Designing a minibinder for a bacterial PIN domain protein

How can one small protein satisfy a surface that mixes hydrophobic side chains, strand backbones and charged groups? That is the problem posed by this site on a bacterial PIN domain-containing protein. Nothing here is measured: all structures and effects on binding are computed predictions.

Target sequence: MGTVVSTEAVLTEATHLLAGVAGGRASCVEFFLAGGAVLVPSSTASLRRARALLEKYADLPMDFADATLVALAEELDTTQVFTTDRTDFSVYRLADRRPFQILPEEL

Starting binder sequence: MTEKEELKQRIEPFGPIVKILKEAGGDVSFYLLLAEGFPEAMKEFVEEYPDEVSEDVKELYKMFFPNQ

Here is the predicted structure of the unmutated complex.
């Protein structure tokens, strides 16, 4: 049985983007409070990796939240990403090699 | 807390959040990393205990396993 995780940078961006949906900001925070996922804090090591990822993907619109998530995925050795926005994660790679498995297939 | 109740607690929050993301039109960069085995654990829970999960969770199950 596995754990679902994310980062505060992802939460921050998601709440910003949900401002136009009634109750969206609070519902996003409630997901984590209700136990849907665990927030993993950044470390010096994860920030160094995020910086390297921003440099590697400089030709793409990778933002800090994306970089924190790819860095976390490397730390946990998982390719399984839940998202409703498939565009960016289709081009990122885990440990410079493996493509991410983007879920759900239909939303 | 039992393993059943713990898994239910991890699955049920996905219902409301998926509903909100769909209302936003699908362009929200809400990203989660799923540990290996989580989608399968959800599938088994929904199939064994269909009366204990919300309709939102059942829709999520269909999204993860669209040919079921």
């Amino acid at each position: 049985m596995g754990t679902v995780v994310s980062t505060e940078a992802v939460l921050t961006e998601a709440t910003h983007l949900l401002a136009g949906v009634a109750g969206g900001r609070a519902s996003c925070v409630e997901f984590f409070l209700a136990g849907g996922a665990v927030l993993v804090p950044s470390s010096t090591a994860s920030l160094r990796r995020a910086r390297a990822l921003l440099e590697k993907y400089a030709d793409l619109p990778m933002d800090f939240a994306d970089a924190t998530l790819v860095a976390l995925a490397e730390e946990l050795d998982t390719t399984q990403v839940f998202t409703t926005d498939r565009t960016d994660f289709s081009v990122y790679r885990l440990a410079d090699r493996r493509p991410f498995q983007i879920l759900p297939e239909e939303l | 807390m039992t393993e059943k109740e713990e898994l239910k607690q991890r699955i049920e929050p996905f219902g409301p959040i998926v509903k909100i993301l769909k209302e936003a039109g699908g362009d929200v960069s809400f990203y989660l990393l799923l540990a290996e085995g989580f989608p399968e654990a959800m599938k088994e829970f929904v199939e064994e205990y269909p009366d204990e999960v919300s309709e939102d969770v059942k829709e999520l199950y269909k999204m993860f396993f669209p040919n079921q």

The 68-residue binder meets the target mainly through its first helix, a loop and a strand. Each mutant is made from the best design so far, the incumbent, and compared with it. Mutations always name binder residues and carry forward only when a mutant becomes the incumbent.

1. Problem: L32→K replaces a strand leucine that lies against target V4, F31 and F82. Is it predicted to strengthen or weaken the complex? Solution: Weaken it. The binder shifts, and K32 forms salt bridges with target D66 and D85 while losing the backbone pairing with F82. The new charge pairs probably cannot repay the loss of hydrophobic packing.

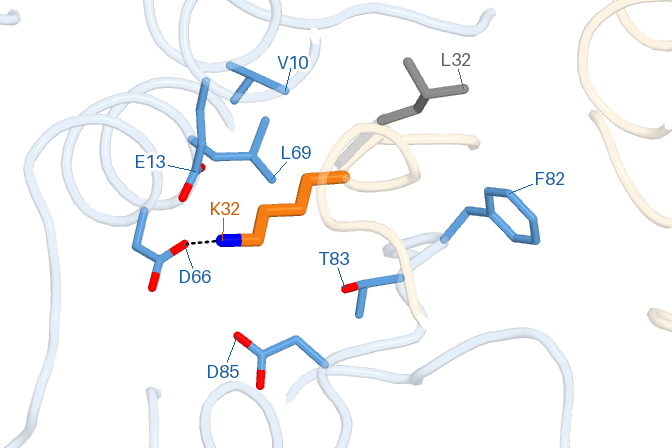
L32→K near target D66, F82 and D85, with the old side chain gray, the new one orange and target residues blue. Each close-up shows one of several predicted models, with close polar atoms joined by dashes; only those that persist from model to model count as bonds in the text.

2. Problem: E23→A shortens a first-helix residue that only grazes target V21. Would skipping it mean missing a better binder? Solution: No, predicted binding is about the same. Alanine also just brushes V21, so this side chain seems to contribute little.

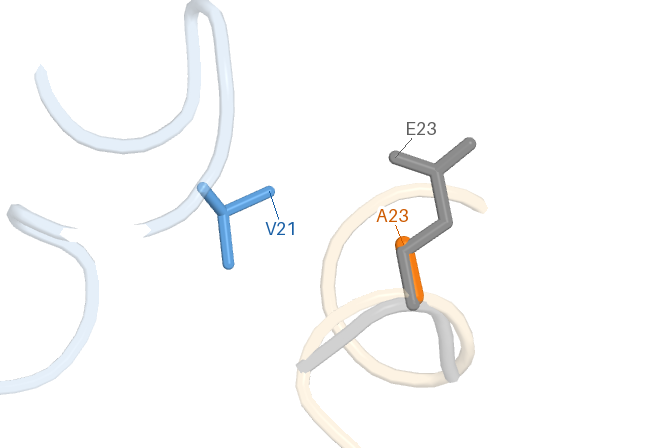
E23→A beside target V21.

3. Problem: L33→I + A35→V + M63→L alters residues touching target V5, L69, L72 and A73; G2 and T3; and P104 and L107, respectively. Is this a stronger or weaker predicted binder than the incumbent? Solution: Neither, about on par. The strand changes partners, with I33 pairing with target F82 and V35 with target Q80, while binder F30 loses several contacts. Gains and losses may cancel.

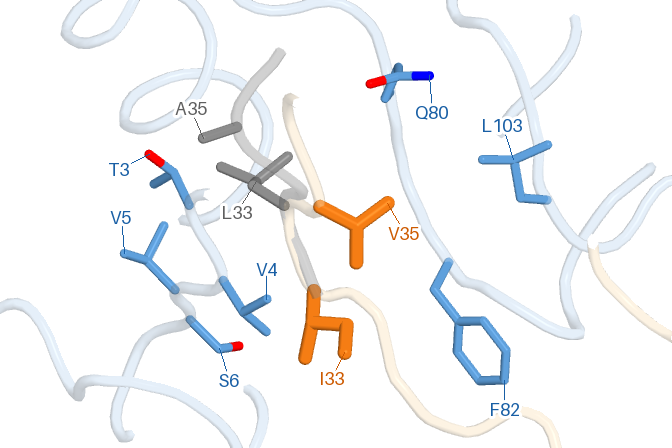
L33→I and A35→V among target V4, V5, Q80 and F82.

4. Problem: V28→I + L32→M changes a loop residue on target A14, L17 and L18, and the leucine on target V4, F31 and F82. What verdict would you give? Solution: Unfavourable; predicted binding goes down. Both residues keep these neighbours, but binder L34 and A35 each lose a backbone hydrogen bond to target Q80. Shape may matter as well as hydrophobicity, though neither mutation is isolated.

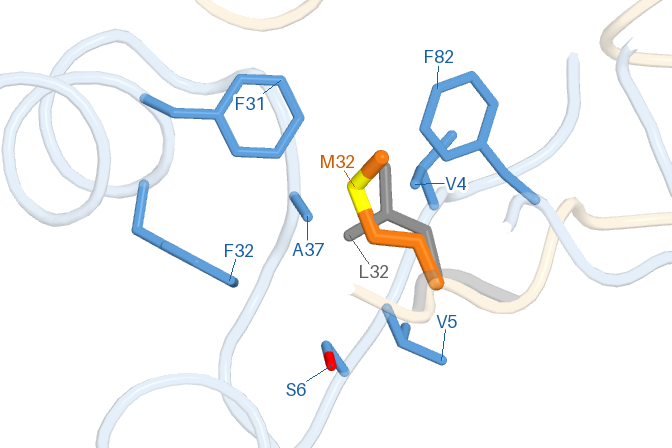
L32→M among target V4, F31 and F82.

5. Problem: A35→E adds charge to a strand position resting on target G2 and T3. Is it expected to outperform the incumbent? Solution: No, performance is on par. Glutamate keeps the backbone pairing and adds hydrogen bonds to target T3, which may merely replace bonds to water.

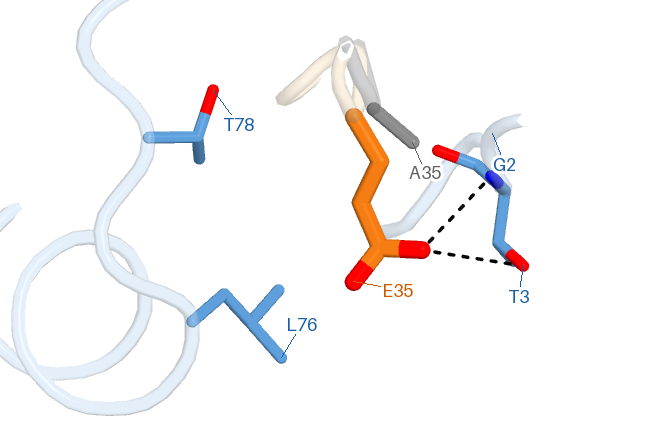
A35→E near target G2, T3, L76 and T78.

6. Problem: S29→K replaces a loop serine hydrogen-bonded to target D85. Is the mutant predicted to bind more tightly? Solution: Yes, and it becomes the incumbent. Lysine lies along target E13 and L17 and forms salt bridges with D63 and D66. Its long, positively charged side chain likely suits this acidic patch.

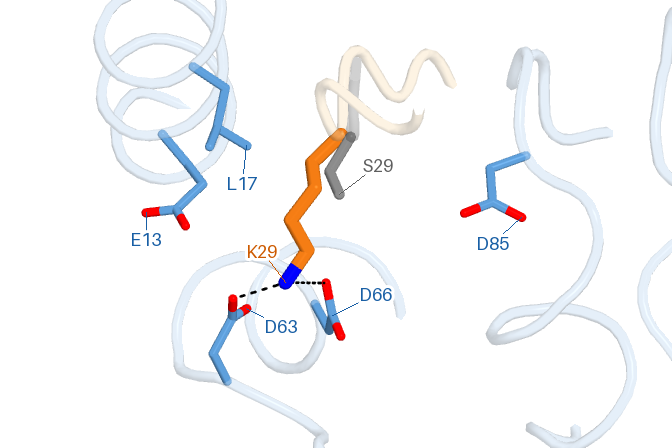
S29→K with target E13, L17, D63, D66 and D85.

7. Problem: I17→M changes a first-helix residue touching target F31. Does it strengthen or weaken the modelled complex? Solution: It strengthens it, giving a new incumbent. Methionine reaches target C28 as well as F31, perhaps because an unbranched chain fits more easily. Binder R10 also gains contacts, although K29 loses its bridge to target D66.

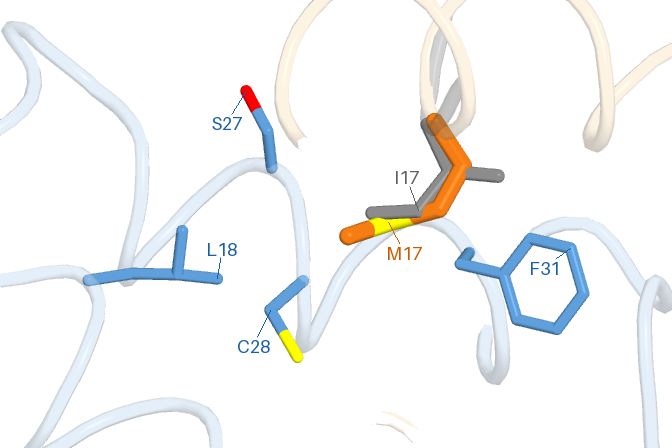
I17→M near target L18, S27, C28 and F31.

8. Problem: M63→L changes a third-helix residue against target P104, E106 and L107. Would leaving it out cost us a better binder? Solution: No, computed binding is about the same. Leucine keeps target P104 and L107 but gives up E106 and a backbone bond to E105, while binder K29 regains its bridge to target D66. The exchange appears even.

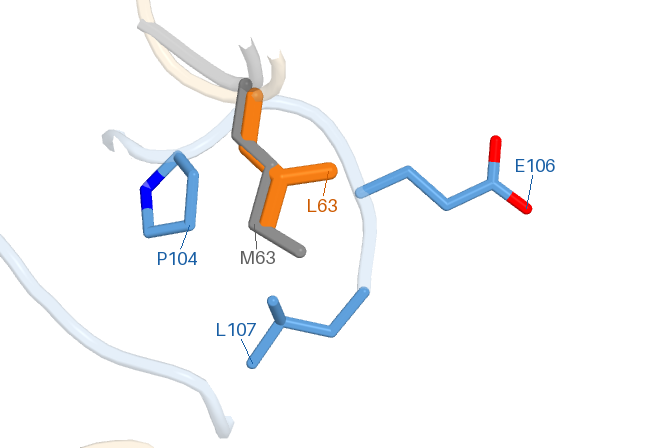
M63→L beside target P104, E106 and L107.

9. Problem: R10→Q + Y31→S + A35→V alters residues touching target V4, G35 and G36; V10, L69, T83 and F89; and T3 and T78, respectively. Is predicted binding stronger or weaker? Solution: Stronger, and all three mutations enter the incumbent. Q10 and V35 rest on target T3, S31 hydrogen-bonds to target T83, and K29 gains bridges to target D66 and D85. A smaller residue 31 may let the loop settle, but no single mutation can take the credit.

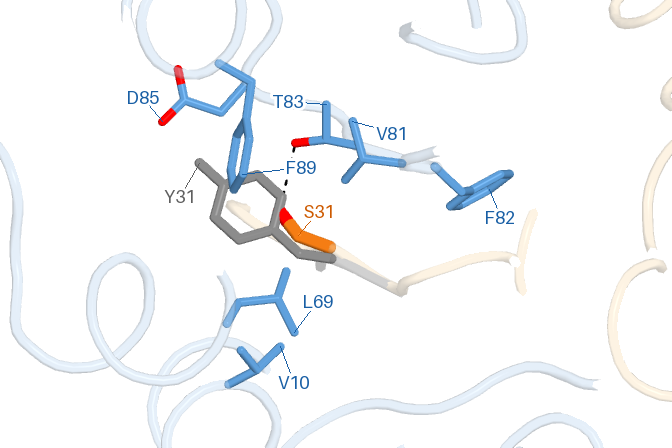
Y31→S among target V10, L69, T83 and F89.

10. Problem: S31→D replaces the serine that touches target T83 and F89. What is your verdict? Solution: Unfavourable; modelled binding falls. Aspartate keeps the hydrogen bond to target T83 but sits near D66, and binder K29 loses its bridge to target D85. Repulsion between like charges is the likely cause.

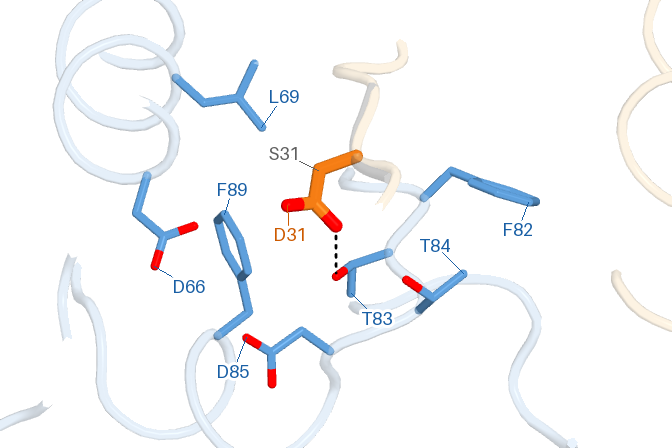
S31→D near target D66, T83, D85 and F89.

11. Problem: E36→D + M63→L changes a loop residue skimming target M1 and G2, and the methionine on target P104 and L107. Does this mutant outperform the incumbent in predicted binding? Solution: It does, and replaces it. D36 remains peripheral, L63 keeps only target P104, and binder E6 and L7 gain contact with target M1. M63→L alone is neutral in an earlier background, which points to E36→D or the combination, but the local contacts do not explain the gain.

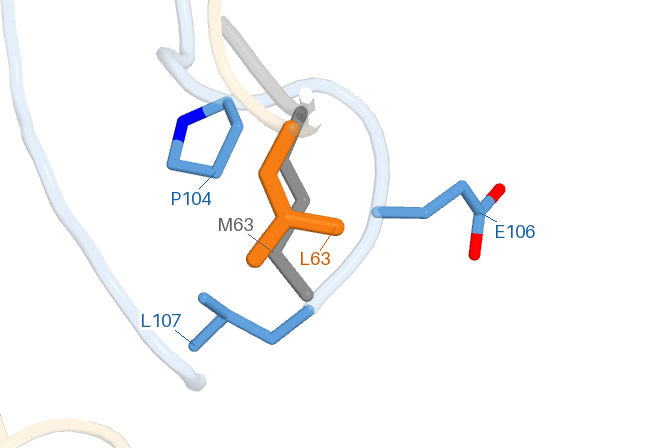
M63→L with target P104, E106 and L107.

12. Problem: S31→E replaces the serine hydrogen-bonded to target T83. Is tighter binding expected? Solution: No, predicted binding is far weaker. Glutamate loses that bond and approaches both E13 and D66 of the target. As with aspartate, repulsion probably contributes, now from two acidic neighbours.

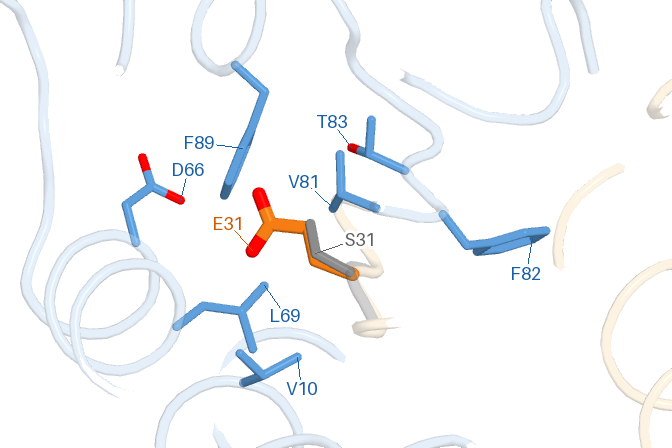
S31→E near target D66, L69, T83 and F89.

13. Problem: A24→L + F64→L changes a first-helix alanine at the edge of target L18 and V21, and a third-helix ring on target F82, L103 and P104. Does the pair strengthen or weaken the predicted complex? Solution: It weakens it. L24 meets target V21 and L64 keeps the ring's neighbours, but the first helix loses contacts with target L18 and F82. Either added bulk or the missing ring could be responsible.

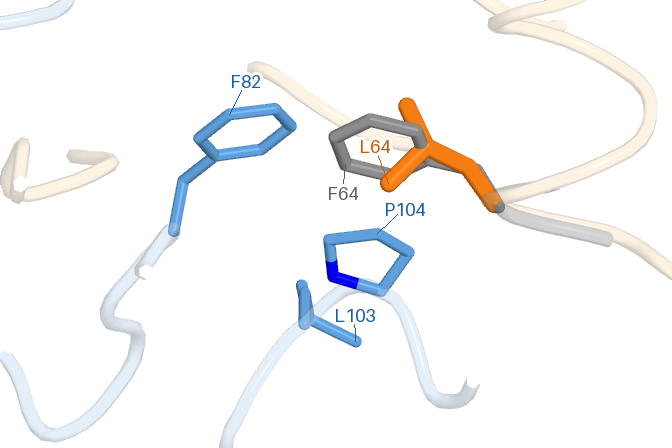
F64→L against target F82, L103 and P104.

14. Problem: L7→F + V18→A + P39→L changes first-helix residues on target M1 and F82, and a second-helix proline on target Q80 and L103. Would passing over it mean missing a better binder? Solution: No, predicted binding declines. F7 and L39 keep those partners, whereas A18 no longer reaches target F82. Alanine may be too short to cover that ring.

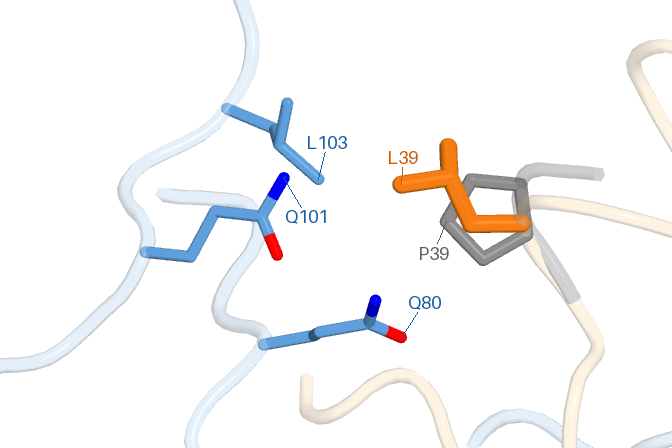
P39→L near target Q80, Q101 and L103.

15. Problem: L7→F + A24→L + L33→I alters the contact with target M1, the alanine near target V21, and a strand leucine among target V5, L69, L72, A73, T78 and V81. Is the mutant a stronger or weaker binder? Solution: Weaker, by prediction. F7 stays on target M1 and L24 meets target V21, but I33 loses target L72 and T78. Poorer pocket filling and a nudged first helix are both plausible causes.

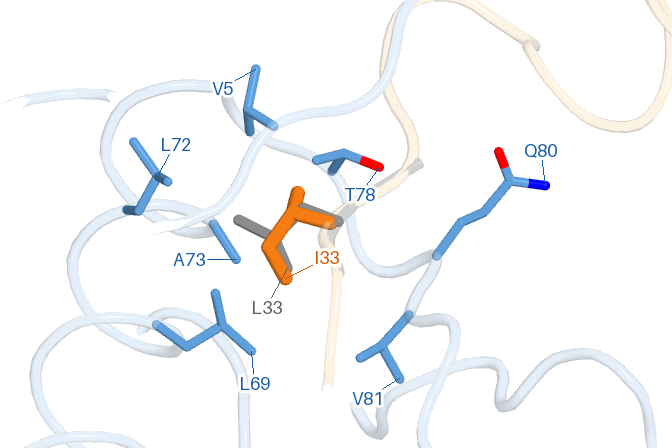
L33→I among target V5, L69, L72, A73 and T78.

16. Problem: L7→F + P39→L changes the leucine on target M1 and the proline on target Q80 and L103. How would you judge it? Solution: Neutral; computed binding is flat. F7 only brushes target M1, and L39 keeps the proline's neighbours. Mutant 14 differs only by V18→A, which implicates that mutation in its decline.

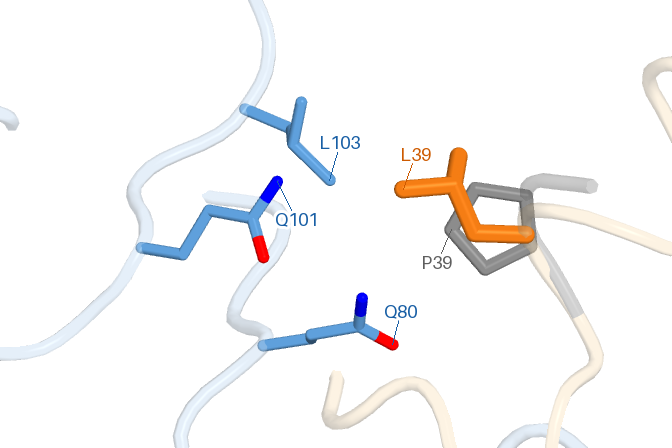
P39→L beside target Q80, Q101 and L103.

17. Problem: A24→L + L33→I + P39→L alters residues near target V21, in the pocket around target L69 and L72, and on target Q80 and L103. Is it predicted to outperform the incumbent? Solution: No, it falls far short. L39 keeps its neighbours, L24 meets target V21, and I33 again loses target L72 and T78. Every mutant with A24→L fares worse and separates binder I20 from target L18, suggesting crowding, though that mutation is never tested alone. The contacts do not explain the size of this drop.

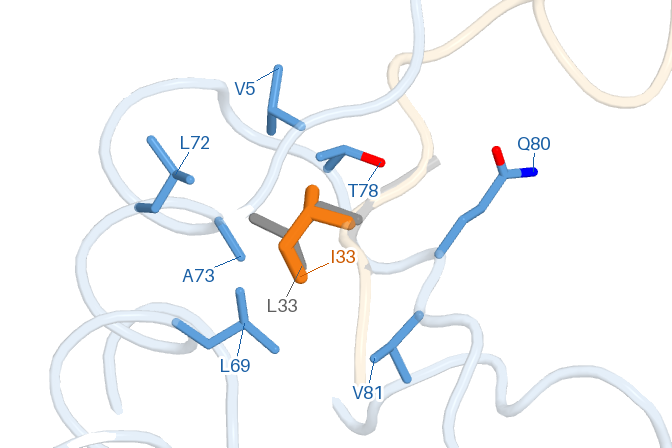
L33→I with target V5, L69, L72, T78 and V81.

The best design is mutant 11, which carries R10→Q + I17→M + S29→K + Y31→S + A35→V + E36→D + M63→L. It is predicted to bind far better than the start, and its interface is modelled with confidence.

Final binder sequence: MTEKEELKQQIEPFGPMVKILKEAGGDVKFSLLLVDGFPEAMKEFVEEYPDEVSEDVKELYKLFFPNQ

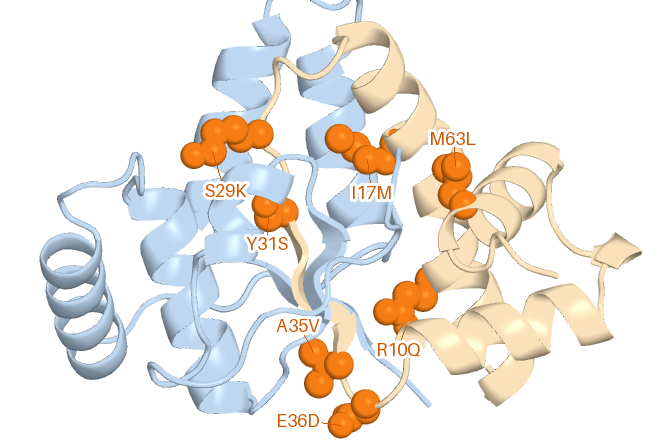
The final complex, with the target pale blue, the binder pale orange and side chains that differ from the start as orange spheres.

The predictions favour a binder strand whose backbone pairs with target T3 and V5 on one side and Q80 and F82 on the other. Binder L32, L33 and L34 supply its hydrophobic packing, supported by V28 and F30 in the loop. Around target F31 and F82, they favour substantial nonpolar side chains from the binder's helices: F14, M17, V18 and F64. At the target's acidic patch, they favour lysine at binder position 29 and an uncharged residue at 31, serine in the best design.

Binder positions 23, 35 and 63 appear tolerant of the substitutions tried. The predictions argue against an acid at 31, lysine at 32 and trimming V18 to alanine. With less certainty, because these mutations come only in combinations, they also discourage extra bulk at 24, reshaping residues 28, 32 or 33, and removing the ring at 64.